Biochemist: A binder has to pay for stripping water from its site, by matching nonpolar surfaces and finding partners for any charges it buries. Here the site is on an Rrf2 family transcriptional regulator, and the binder is a helical, 64-residue minibinder.

The target sequence is: MFSNAAEYAIKACIWIALNSSEDRYVTINEIIEHTHLPRAFTAKTLQTLAKNKIVNSIKGPNGGFCIMHNKPEDISLLAIVQAIDGNGLIHNCVLGLDVCSDIKPCPAHPKFKPIRNEITNFLMNTSLKDLTRGIHEKEVFLKL

The starting binder is: SDPFDDLFFRLAEYEADAIRRVNGPDPSDDLIDEAARFAASLFGDTSGELADRFRRLLRRRLNA

Predicted starting complex, target first:
Amino acid sequence: MFSNAAEYAIKACIWIALNSSEDRYVTINEIIEHTHLPRAFTAKTLQTLAKNKIVNSIKGPNGGFCIMHNKPEDISLLAIVQAIDGNGLIHNCVLGLDVCSDIKPCPAHPKFKPIRNEITNFLMNTSLKDLTRGIHEKEVFLKL
Amino acid sequence: SDPFDDLFFRLAEYEADAIRRVNGPDPSDDLIDEAARFAASLFGDTSGELADRFRRLLRRRLNA
């Protein structure tokens, strides 16, 4: 379960991006109903995403969640993953720092560094908008 | 299809293409395993389940 924290966070962000706009927010009840996860886990995940400026939390009777500034094109997949990691080891790897102390196995394989850089570039260059665009073109809503 | 499954498939394809560019057509099993563990660690893998899934996807793509 906890090994899938990033999976859930990405699914929640996709659902919010597909179902929110300037005039419409996604409630926590809608997210729970779609994901079937416990309320406490869902609330914690959404708090973490809001703290890290991935989603905006709007209070009030018509409140809920939307993507920060309603711009899913500005939210990279890497930003979501880093929010779950707590801004630690993944941030250092993205900056190309030589200290990858807890992410291992960085230093033992000289052919791996270019591959790690490609993975990191993929995460930086894939936006939440990119993830939702293909679904929209297929005219199929996600079953999260 | 599950959007997270689609994401993992896209990442595996991207990673396999990078492995081919760097290592050629016949990468070592050690490199594949290392790449799979790294990708899984970015998503907080603690059980090895994501790493195993990445490894299977990479091998499937690299053998195609």
């Amino acid at each position: 379960m906890f090994s899938n924290a990033a999976e859930y966070a990405i699914k929640a962000c996709i659902w919010i991006a597909l179902n929110s706009s300037e005039d419409r927010y996604v409630t926590i009840n809608e997210i729970i109903e779609h994901t079937h996860l416990p309320r406490a886990f869902t609330a914690k995940t959404l708090q973490t995403l809001a703290k890290n400026k991935i989603v905006n939390s709007i209070k009030g009777p018509n409140g809920g969640f939307c993507i920060m500034h309603n711009k899913p094109e500005d939210i990279s997949l890497l930003a979501i993953v880093q929010a779950i990691d707590g801004n630690g080891l993944i941030h250092n790897c993205v900056l190309g720092l030589d200290v990858c102390s807890d992410i291992k196995p960085c230093p033992a394989h000289p052919k791996f560094k270019p591959i790690r850089n490609e993975i990191t570039n993929f995460l930086m260059n894939t936006s939440l908008k990119d993830l939702t665009r293909g679904i929209h073109e297929k005219e199929v809503f996600l079953k999260l | 299809s599950d959007p997270f499954d689609d994401l993992f498939f896209r990442l595996a394809e991207y990673e396999a293409d990078a492995i081919r560019r760097v290592n050629g057509p016949d990468p070592s099993d050690d490199l594949i395993d290392e790449a799979a563990r790294f990708a899984a660690s970015l998503f907080g893998d603690t059980s090895g389940e994501l790493a195993d899934r990445f490894r299977r996807l990479l091998r499937r793509r690299l053998n195609a």

What chemistry does the site present?

Structural biologist: It is mostly helical, mixing nonpolar target residues such as I10, F112, I115, I119 and F122 with charged ones such as E7, K11 and E118. Every structure and binding effect here is computed, and none is measured. Substitutions are always in the binder, and each mutant is compared with the baseline, the best design so far.

Biochemist: Binder A18 and I19 rest against target E118 and I115, while binder L50 grazes target N4. Can you tell me whether A18E/I19A/L50I damages the interface?

Structural biologist: Yes, predicted binding suffers, and no reliable pose emerges. Placing a carboxylate beside target E118 and trimming a nonpolar contact could both cost something.

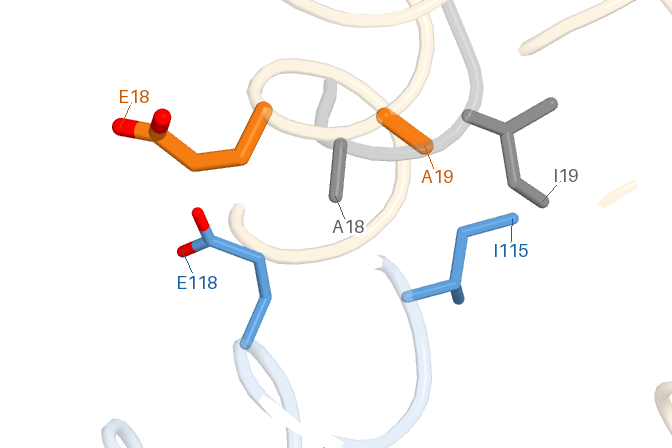
A18E/I19A overlaid on the baseline pose, with old side chains gray, new ones orange, and target I115 and E118 blue. In every panel, a dashed line is a polar contact in that particular model; the discussion ignores those that don't recur across predictions.

Biochemist: Binder D2 forms a salt bridge with target K11, and binder D30 has no lasting contact. Evaluate the effect of D2S/D30E on affinity.

Structural biologist: No discernible effect is predicted. The bridge disappears, E30 brushes target H109, and binder N23 meets target K111. That bridge seems dispensable.

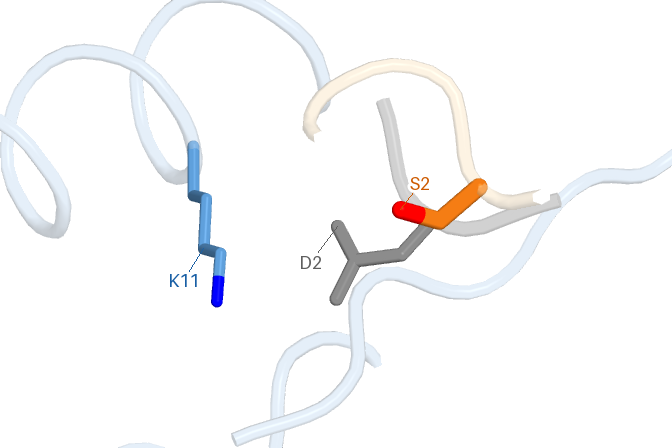
D2S beside target K11.

Biochemist: In binder helix 2, A35 touches target F112; binder loop residue D45 has no partner. Is A35T/D45A going to bind worse?

Structural biologist: No, about equally in the model. T35 meets target I115 and A45 grazes target N4, while binder L7 leaves target I10. Threonine is apparently small enough to fit.

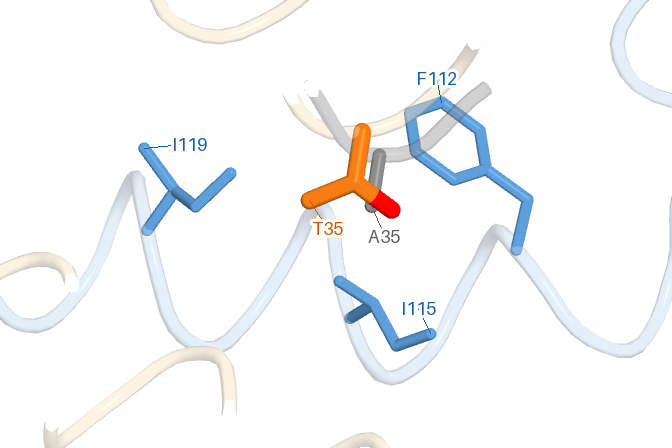
A35T with target F112, I115 and I119.

Biochemist: Binder L31, E34 and F38 all touch target F112, with F38 also reaching target R116 and I119. Suppose I say L31S/E34I/F38Y/D45T would impair recognition. True?

Structural biologist: True, impaired recognition is predicted. The binder's placement becomes uncertain. Disturbed packing around target F112 is plausible, but no single substitution can be blamed.

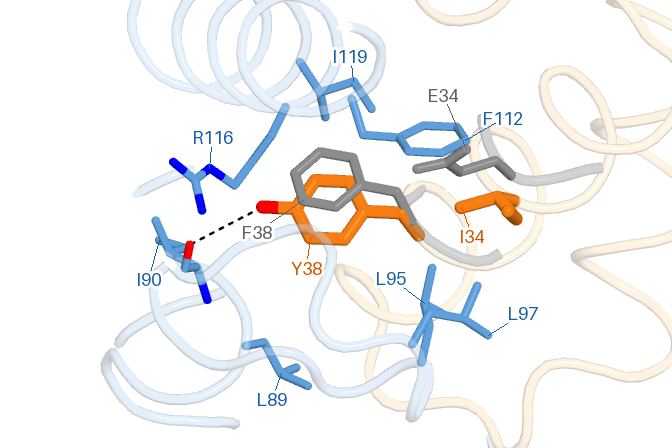
F38Y/E34I with target I90, F112, R116 and I119.

Biochemist: Binder L31 contacts target F112 and I115, and binder L42 contacts target I90 and L123. Does L31N/L42I damage the interface?

Structural biologist: No, binding is expected to hold. N31 disengages, I42 moves onto target I119, and helix 1 rearranges its contacts. Isoleucine probably preserves the nonpolar character needed at 42.

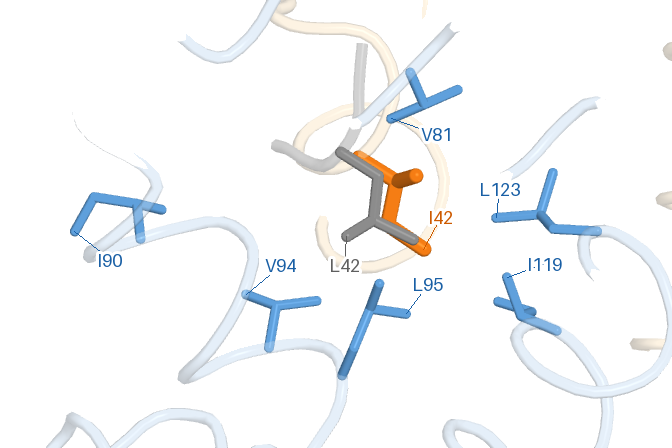
L42I among target I90, V94, I119 and L123.

Biochemist: Binder S41, in helix 2, makes no consistent contact. How does S41A affect affinity?

Structural biologist: Computed affinity is essentially unchanged, so the starting design remains the baseline. A41 skims target I90. Binder N23 and F38 reach target K111 and V94, and binder E34 hydrogen-bonds to the backbone of target H109, all without evident benefit.

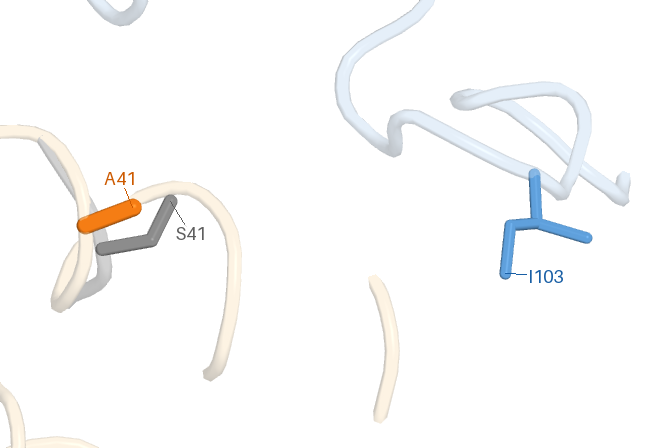
S41A with target I103.

Biochemist: In binder helix 1, E15 lies against target I119, while D30 in helix 2 remains free. Will E15M/D30E bind worse?

Structural biologist: No, it is predicted to bind better, and it becomes the baseline. M15 keeps the contact, E30 has no partner, and binder N23 meets target K111. Methionine probably suits isoleucine better than a carboxylate that must shed water. D30E appears in an earlier neutral mutant, which points toward E15M without isolating it.

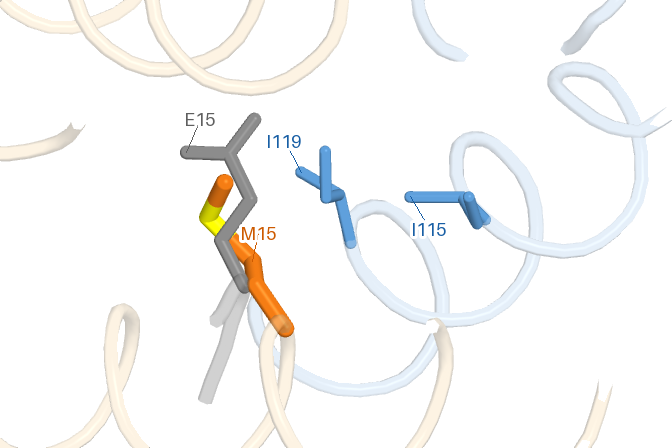
E15M with target I115 and I119.

Biochemist: Binder P3 now sits against target I14 and I135, and binder A35 grazes target F112 and I115. P3A/A35R would impair recognition. True?

Structural biologist: True, and the predicted loss is large, with no dependable pose. Arginine may be too bulky and charged for that nonpolar spot, and losing proline may weaken packing at the start of helix 1.

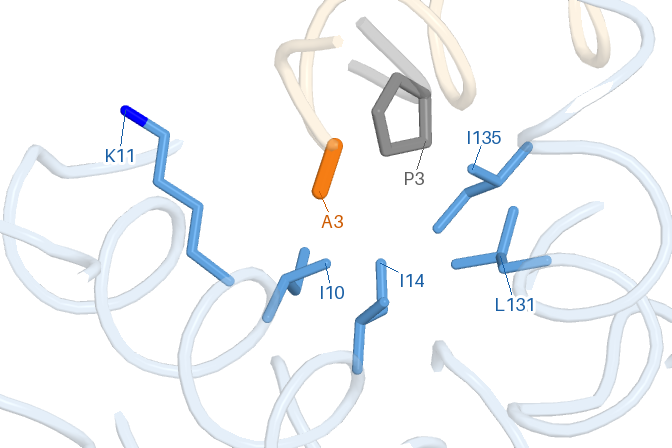
P3A with target I10, I14, L131 and I135.

Biochemist: Binder L42 contacts target I90 and V94, while binder F43 brushes target S3 and E7. Can you tell me whether L42Y/F43R damages the interface?

Structural biologist: Yes, modelled binding suffers greatly. The new contacts cannot be placed with confidence, but adding polar groups to this nonpolar end of helix 2 is a likely cause.

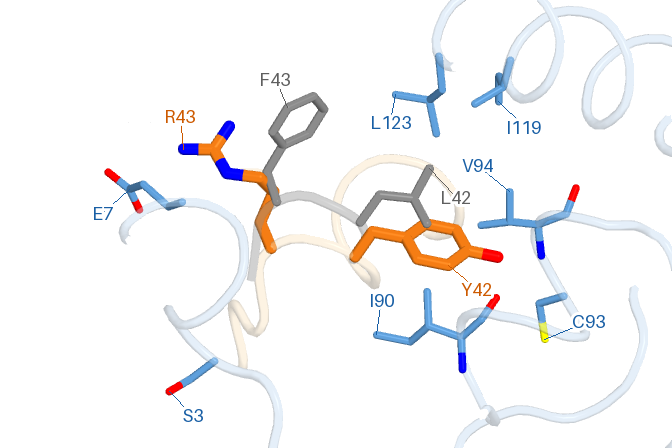
L42Y/F43R overlaid on the baseline pose, with target S3, E7, I90 and V94.

Biochemist: Binder loop residue T46 touches target S3. Evaluate the effect of T46E on affinity.

Structural biologist: The prediction shows no discernible effect, and the baseline stays. E46 keeps the same contact, perhaps with its charge left in water.

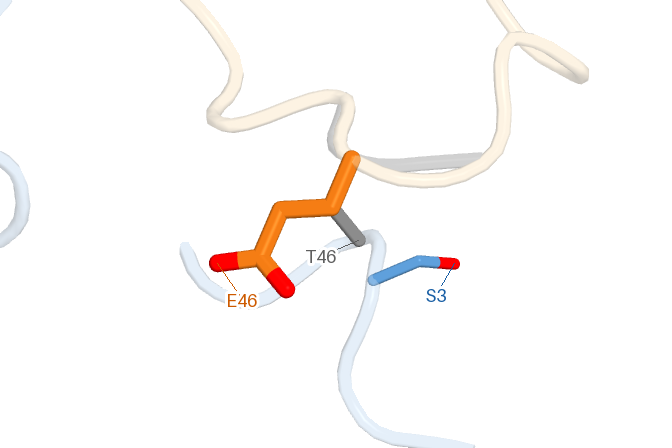
T46E beside target S3, with the baseline overlaid on the mutant's pose.

Biochemist: In the present baseline, S41 lightly touches target I90. Is S41A going to bind worse in this background?

Structural biologist: No, better by prediction, so A41 is carried forward. It has no lasting target contact, and binder N23 loses target K111, so contacts don't explain the gain. Alanine favors helices, but since S41A is neutral in the starting design, any such benefit seems to depend on context.

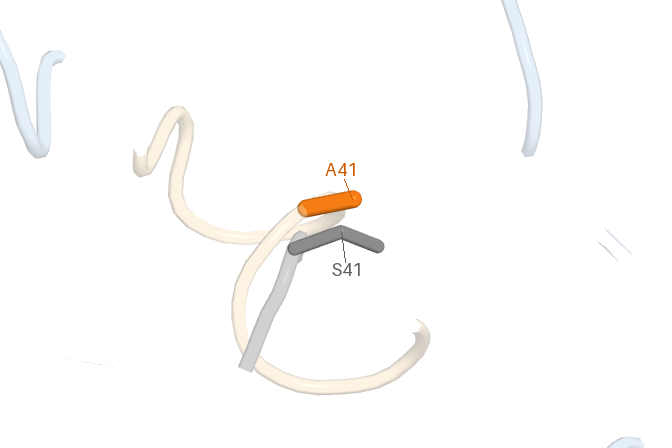
S41A, with no target residue near enough to draw.

Biochemist: Binder R10 and L31 lean on target F122 and I115, and binder T46 grazes target S3. R10E/L31I/T46E would impair recognition. True?

Structural biologist: True, recognition is expected to weaken. E10 scarcely reaches target F122, I31 shifts to target K111, and E46 still grazes target S3. Binder V22 loses target K111, while binder E34 gains target P105. Losing arginine's long side chain against the aromatic ring may be the cost.

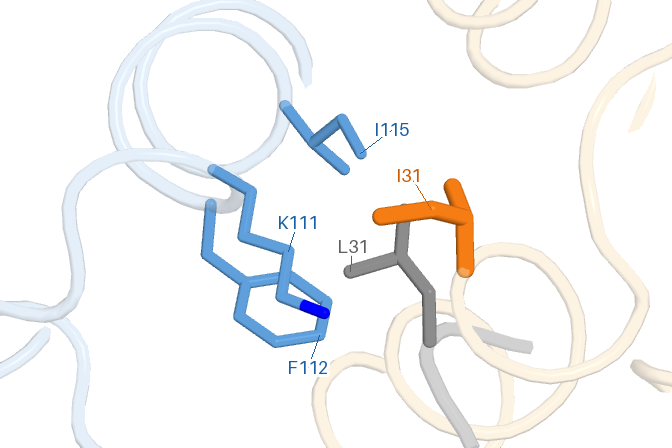
L31I with target K111, F112 and I115.

Biochemist: Binder P3 touches target I135; F4 touches target E7, I10 and K11; F38 touches target C106, F112, R116 and I119; and F43 touches target I10. Does P3D/F4H/F38K/F43L damage the interface?

Structural biologist: Yes, predicted binding suffers severely, and no trustworthy pose remains. Replacing three phenylalanines probably removes much of the buried nonpolar surface, though their separate shares are unknown.

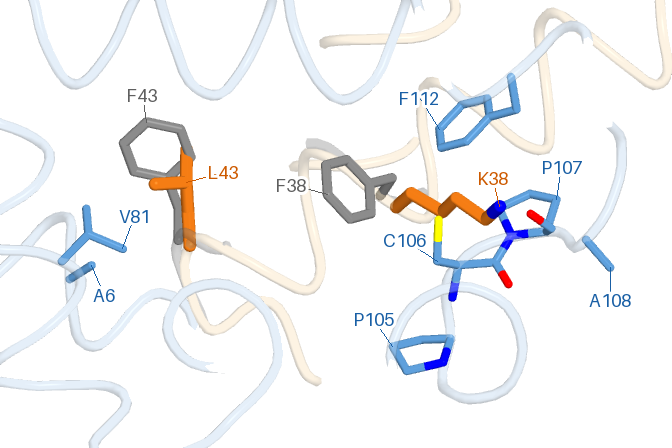
F38K/F43L overlaid on the baseline pose, with target A6, V81, C106 and F112.

Biochemist: Binder R10 contacts target F122, E34 contacts target P107 and F112, and L42 contacts target I90; binder L50 has no partner. What does R10K/E34S/L42K/L50K do to affinity?

Structural biologist: Computed affinity decreases, and the pose shifts. K10 and S34 retain target F122 and F112, K42 moves to target L123, and K50 forms a salt bridge with target E7. The new bridge may not repay putting lysine among nonpolar side chains at 42.

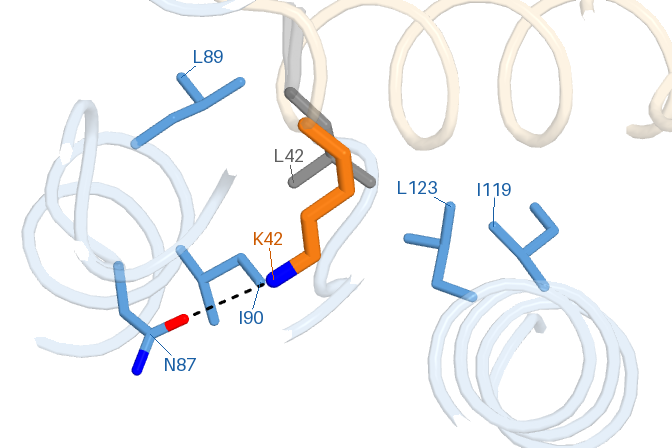
L42K with target I90, I119 and L123.

Biochemist: Binder L11 rests on target I119 and F122, F38 spans the patch around target F112, and A39 skims target I119. Will L11I/F38S/A39L bind worse?

Structural biologist: Yes, far worse in the model. I11 keeps only target F122, and S38 only target F112. L39 reaches target I119 and contacts appear elsewhere, but binder L7 loses target L77 and F122. Serine probably cannot fill the space the ring leaves.

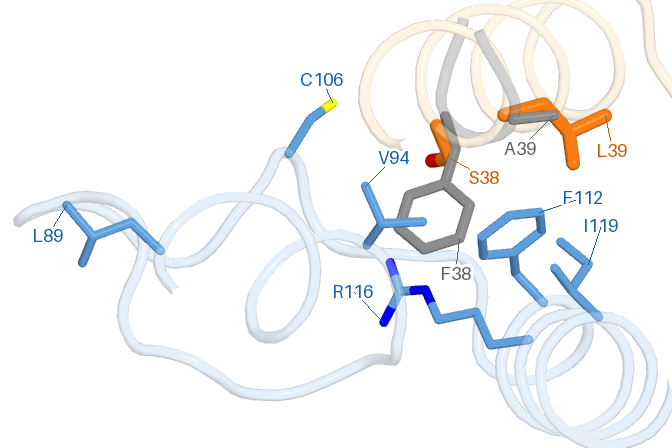
F38S/A39L with target C106, F112, R116 and I119.

Biochemist: Binder V22 touches target K111 and P114, while binder L42 and F43 touch target I90 and I10. V22Q/L42Q/F43V would impair recognition. True?

Structural biologist: True, a severe impairment is predicted, with no convincing pose. Two nonpolar contacts become amides and a ring is lost, which plausibly undermines hydrophobic burial.

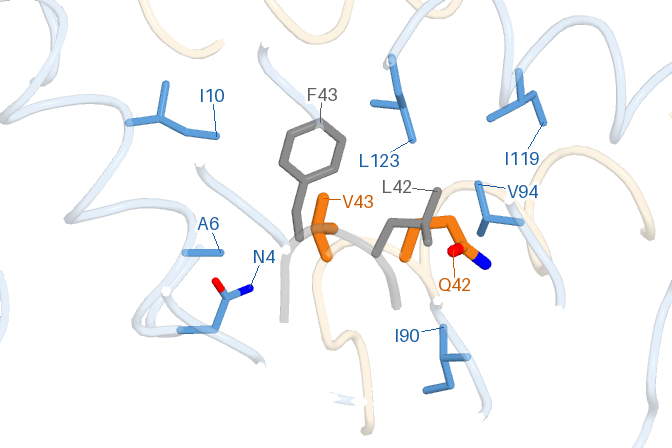
L42Q/F43V with target A6, I10, I90 and L123.

Biochemist: Binder P3 meets target I135; L7 meets target L77, F122 and L131; L31 meets target I115; and T46 brushes target S3. Can you tell me whether P3D/L7V/L31E/T46D damages the interface?

Structural biologist: Yes, binding is expected to suffer. D3 touches target I14 and I135, D46 is free, and V7 retains only target L131. Binder E31 and D2 form salt bridges with target K111 and K11, but these may not offset valine's shorter reach.

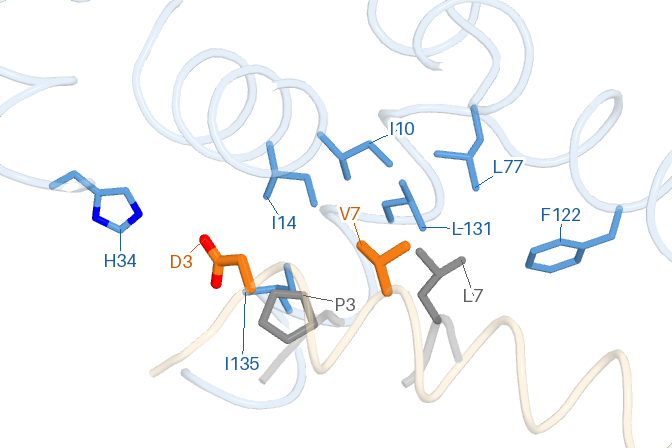
L7V/P3D with target I14, L77, F122, L131 and I135.

Biochemist: Binder V22 still contacts target K111 and P114, L31 contacts target I115, and T46 skims target S3; L58, in binder helix 3, has no partner. Evaluate the effect of V22I/L31I/T46E/L58V on affinity.

Structural biologist: Predicted affinity increases, and all four enter the baseline. I22 touches target P114, I31 touches target K111 and F112, and E46 and V58 are free. Binder E30 gains a salt bridge with target K111 and contact with target F112, which binder F38 loses. Repacking here may explain the gain, but L31I/T46E also occurs in a losing mutant, and no substitution earns sole credit.

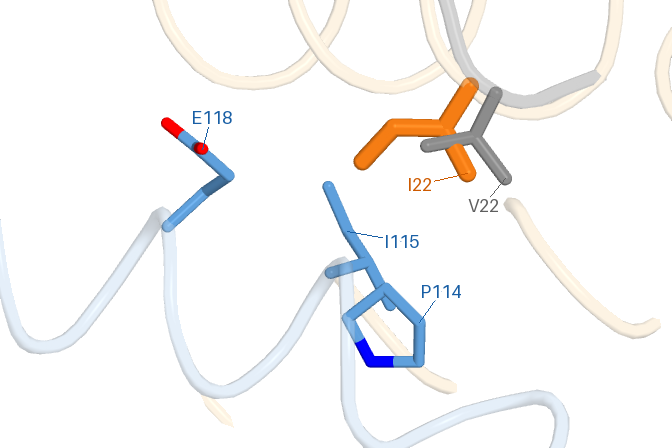
V22I with target P114, I115 and E118, the baseline overlaid on the mutant's pose.

Biochemist: Binder D2 now only grazes target K11, binder F8 has no partner, and binder E34 touches target F112. Is D2S/F8I/E34M going to bind worse?

Structural biologist: No, better in the prediction, making it the baseline. S2 and I8 make no lasting contact, while M34 lies across target P107, H109 and F112. Binder F38 regains target F112 and binder F43 forms a backbone hydrogen bond with target E7, although binder E30 loses its bridge. Methionine plausibly suits those rings better than glutamate, but its effect is not isolated.

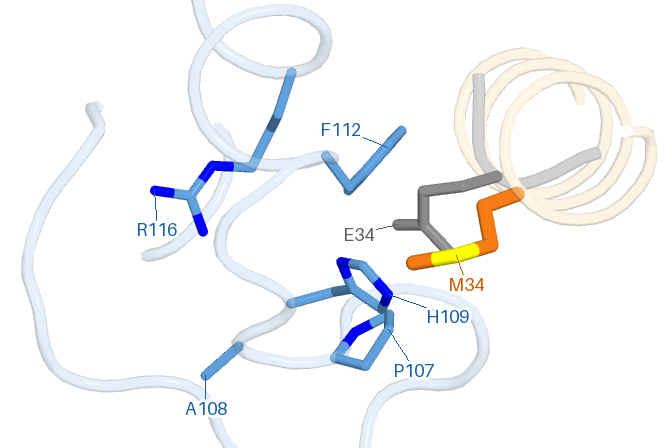
E34M with target P107, H109 and F112.

Biochemist: Which design is best overall?

Structural biologist: That one, carrying D2S/F8I/E15M/V22I/D30E/L31I/E34M/S41A/T46E/L58V. It is predicted to bind far better than the start, with a confidently modelled interface.

Its sequence is: SSPFDDLIFRLAEYMADAIRRINGPDPSDEIIDMAARFAAALFGDESGELADRFRRLVRRRLNA

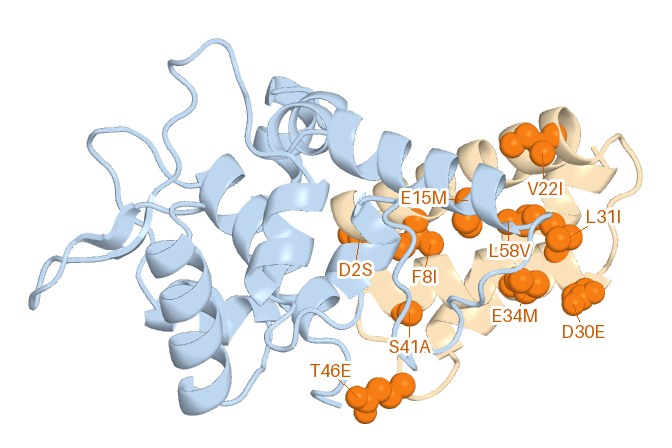
The final complex, with the target pale blue, the binder pale orange, and side chains that differ from the start as orange spheres.

Biochemist: So what does this target want from a binder?

Structural biologist: The predictions favor a broad nonpolar face across two helices. On binder helix 1, that means proline at 3 against target I14 and I135, an aromatic ring at 4 against target I10, and leucines at 7 and 11 against target F122. Nonpolar M15, I19 and I22 continue the face over target I119, I115 and P114. Binder Y14 and R21 give target E118 a hydrogen bond and a salt bridge, with small A18 alongside.

On binder helix 2, they favor methionine at 34 and phenylalanine at 38 around target F112, small residues at 35 and 41, an aliphatic side chain at 42, and phenylalanine at 43 near target I10. Every mutant replacing binder F38 or F43, or making 42 polar, is predicted to lose affinity, though always with other substitutions present.

Binder positions 2, 30 and 46 appear tolerant. The predictions argue against shrinking the large nonpolar contacts, putting charge at 18, 35 or 42, or trading packing for salt bridges.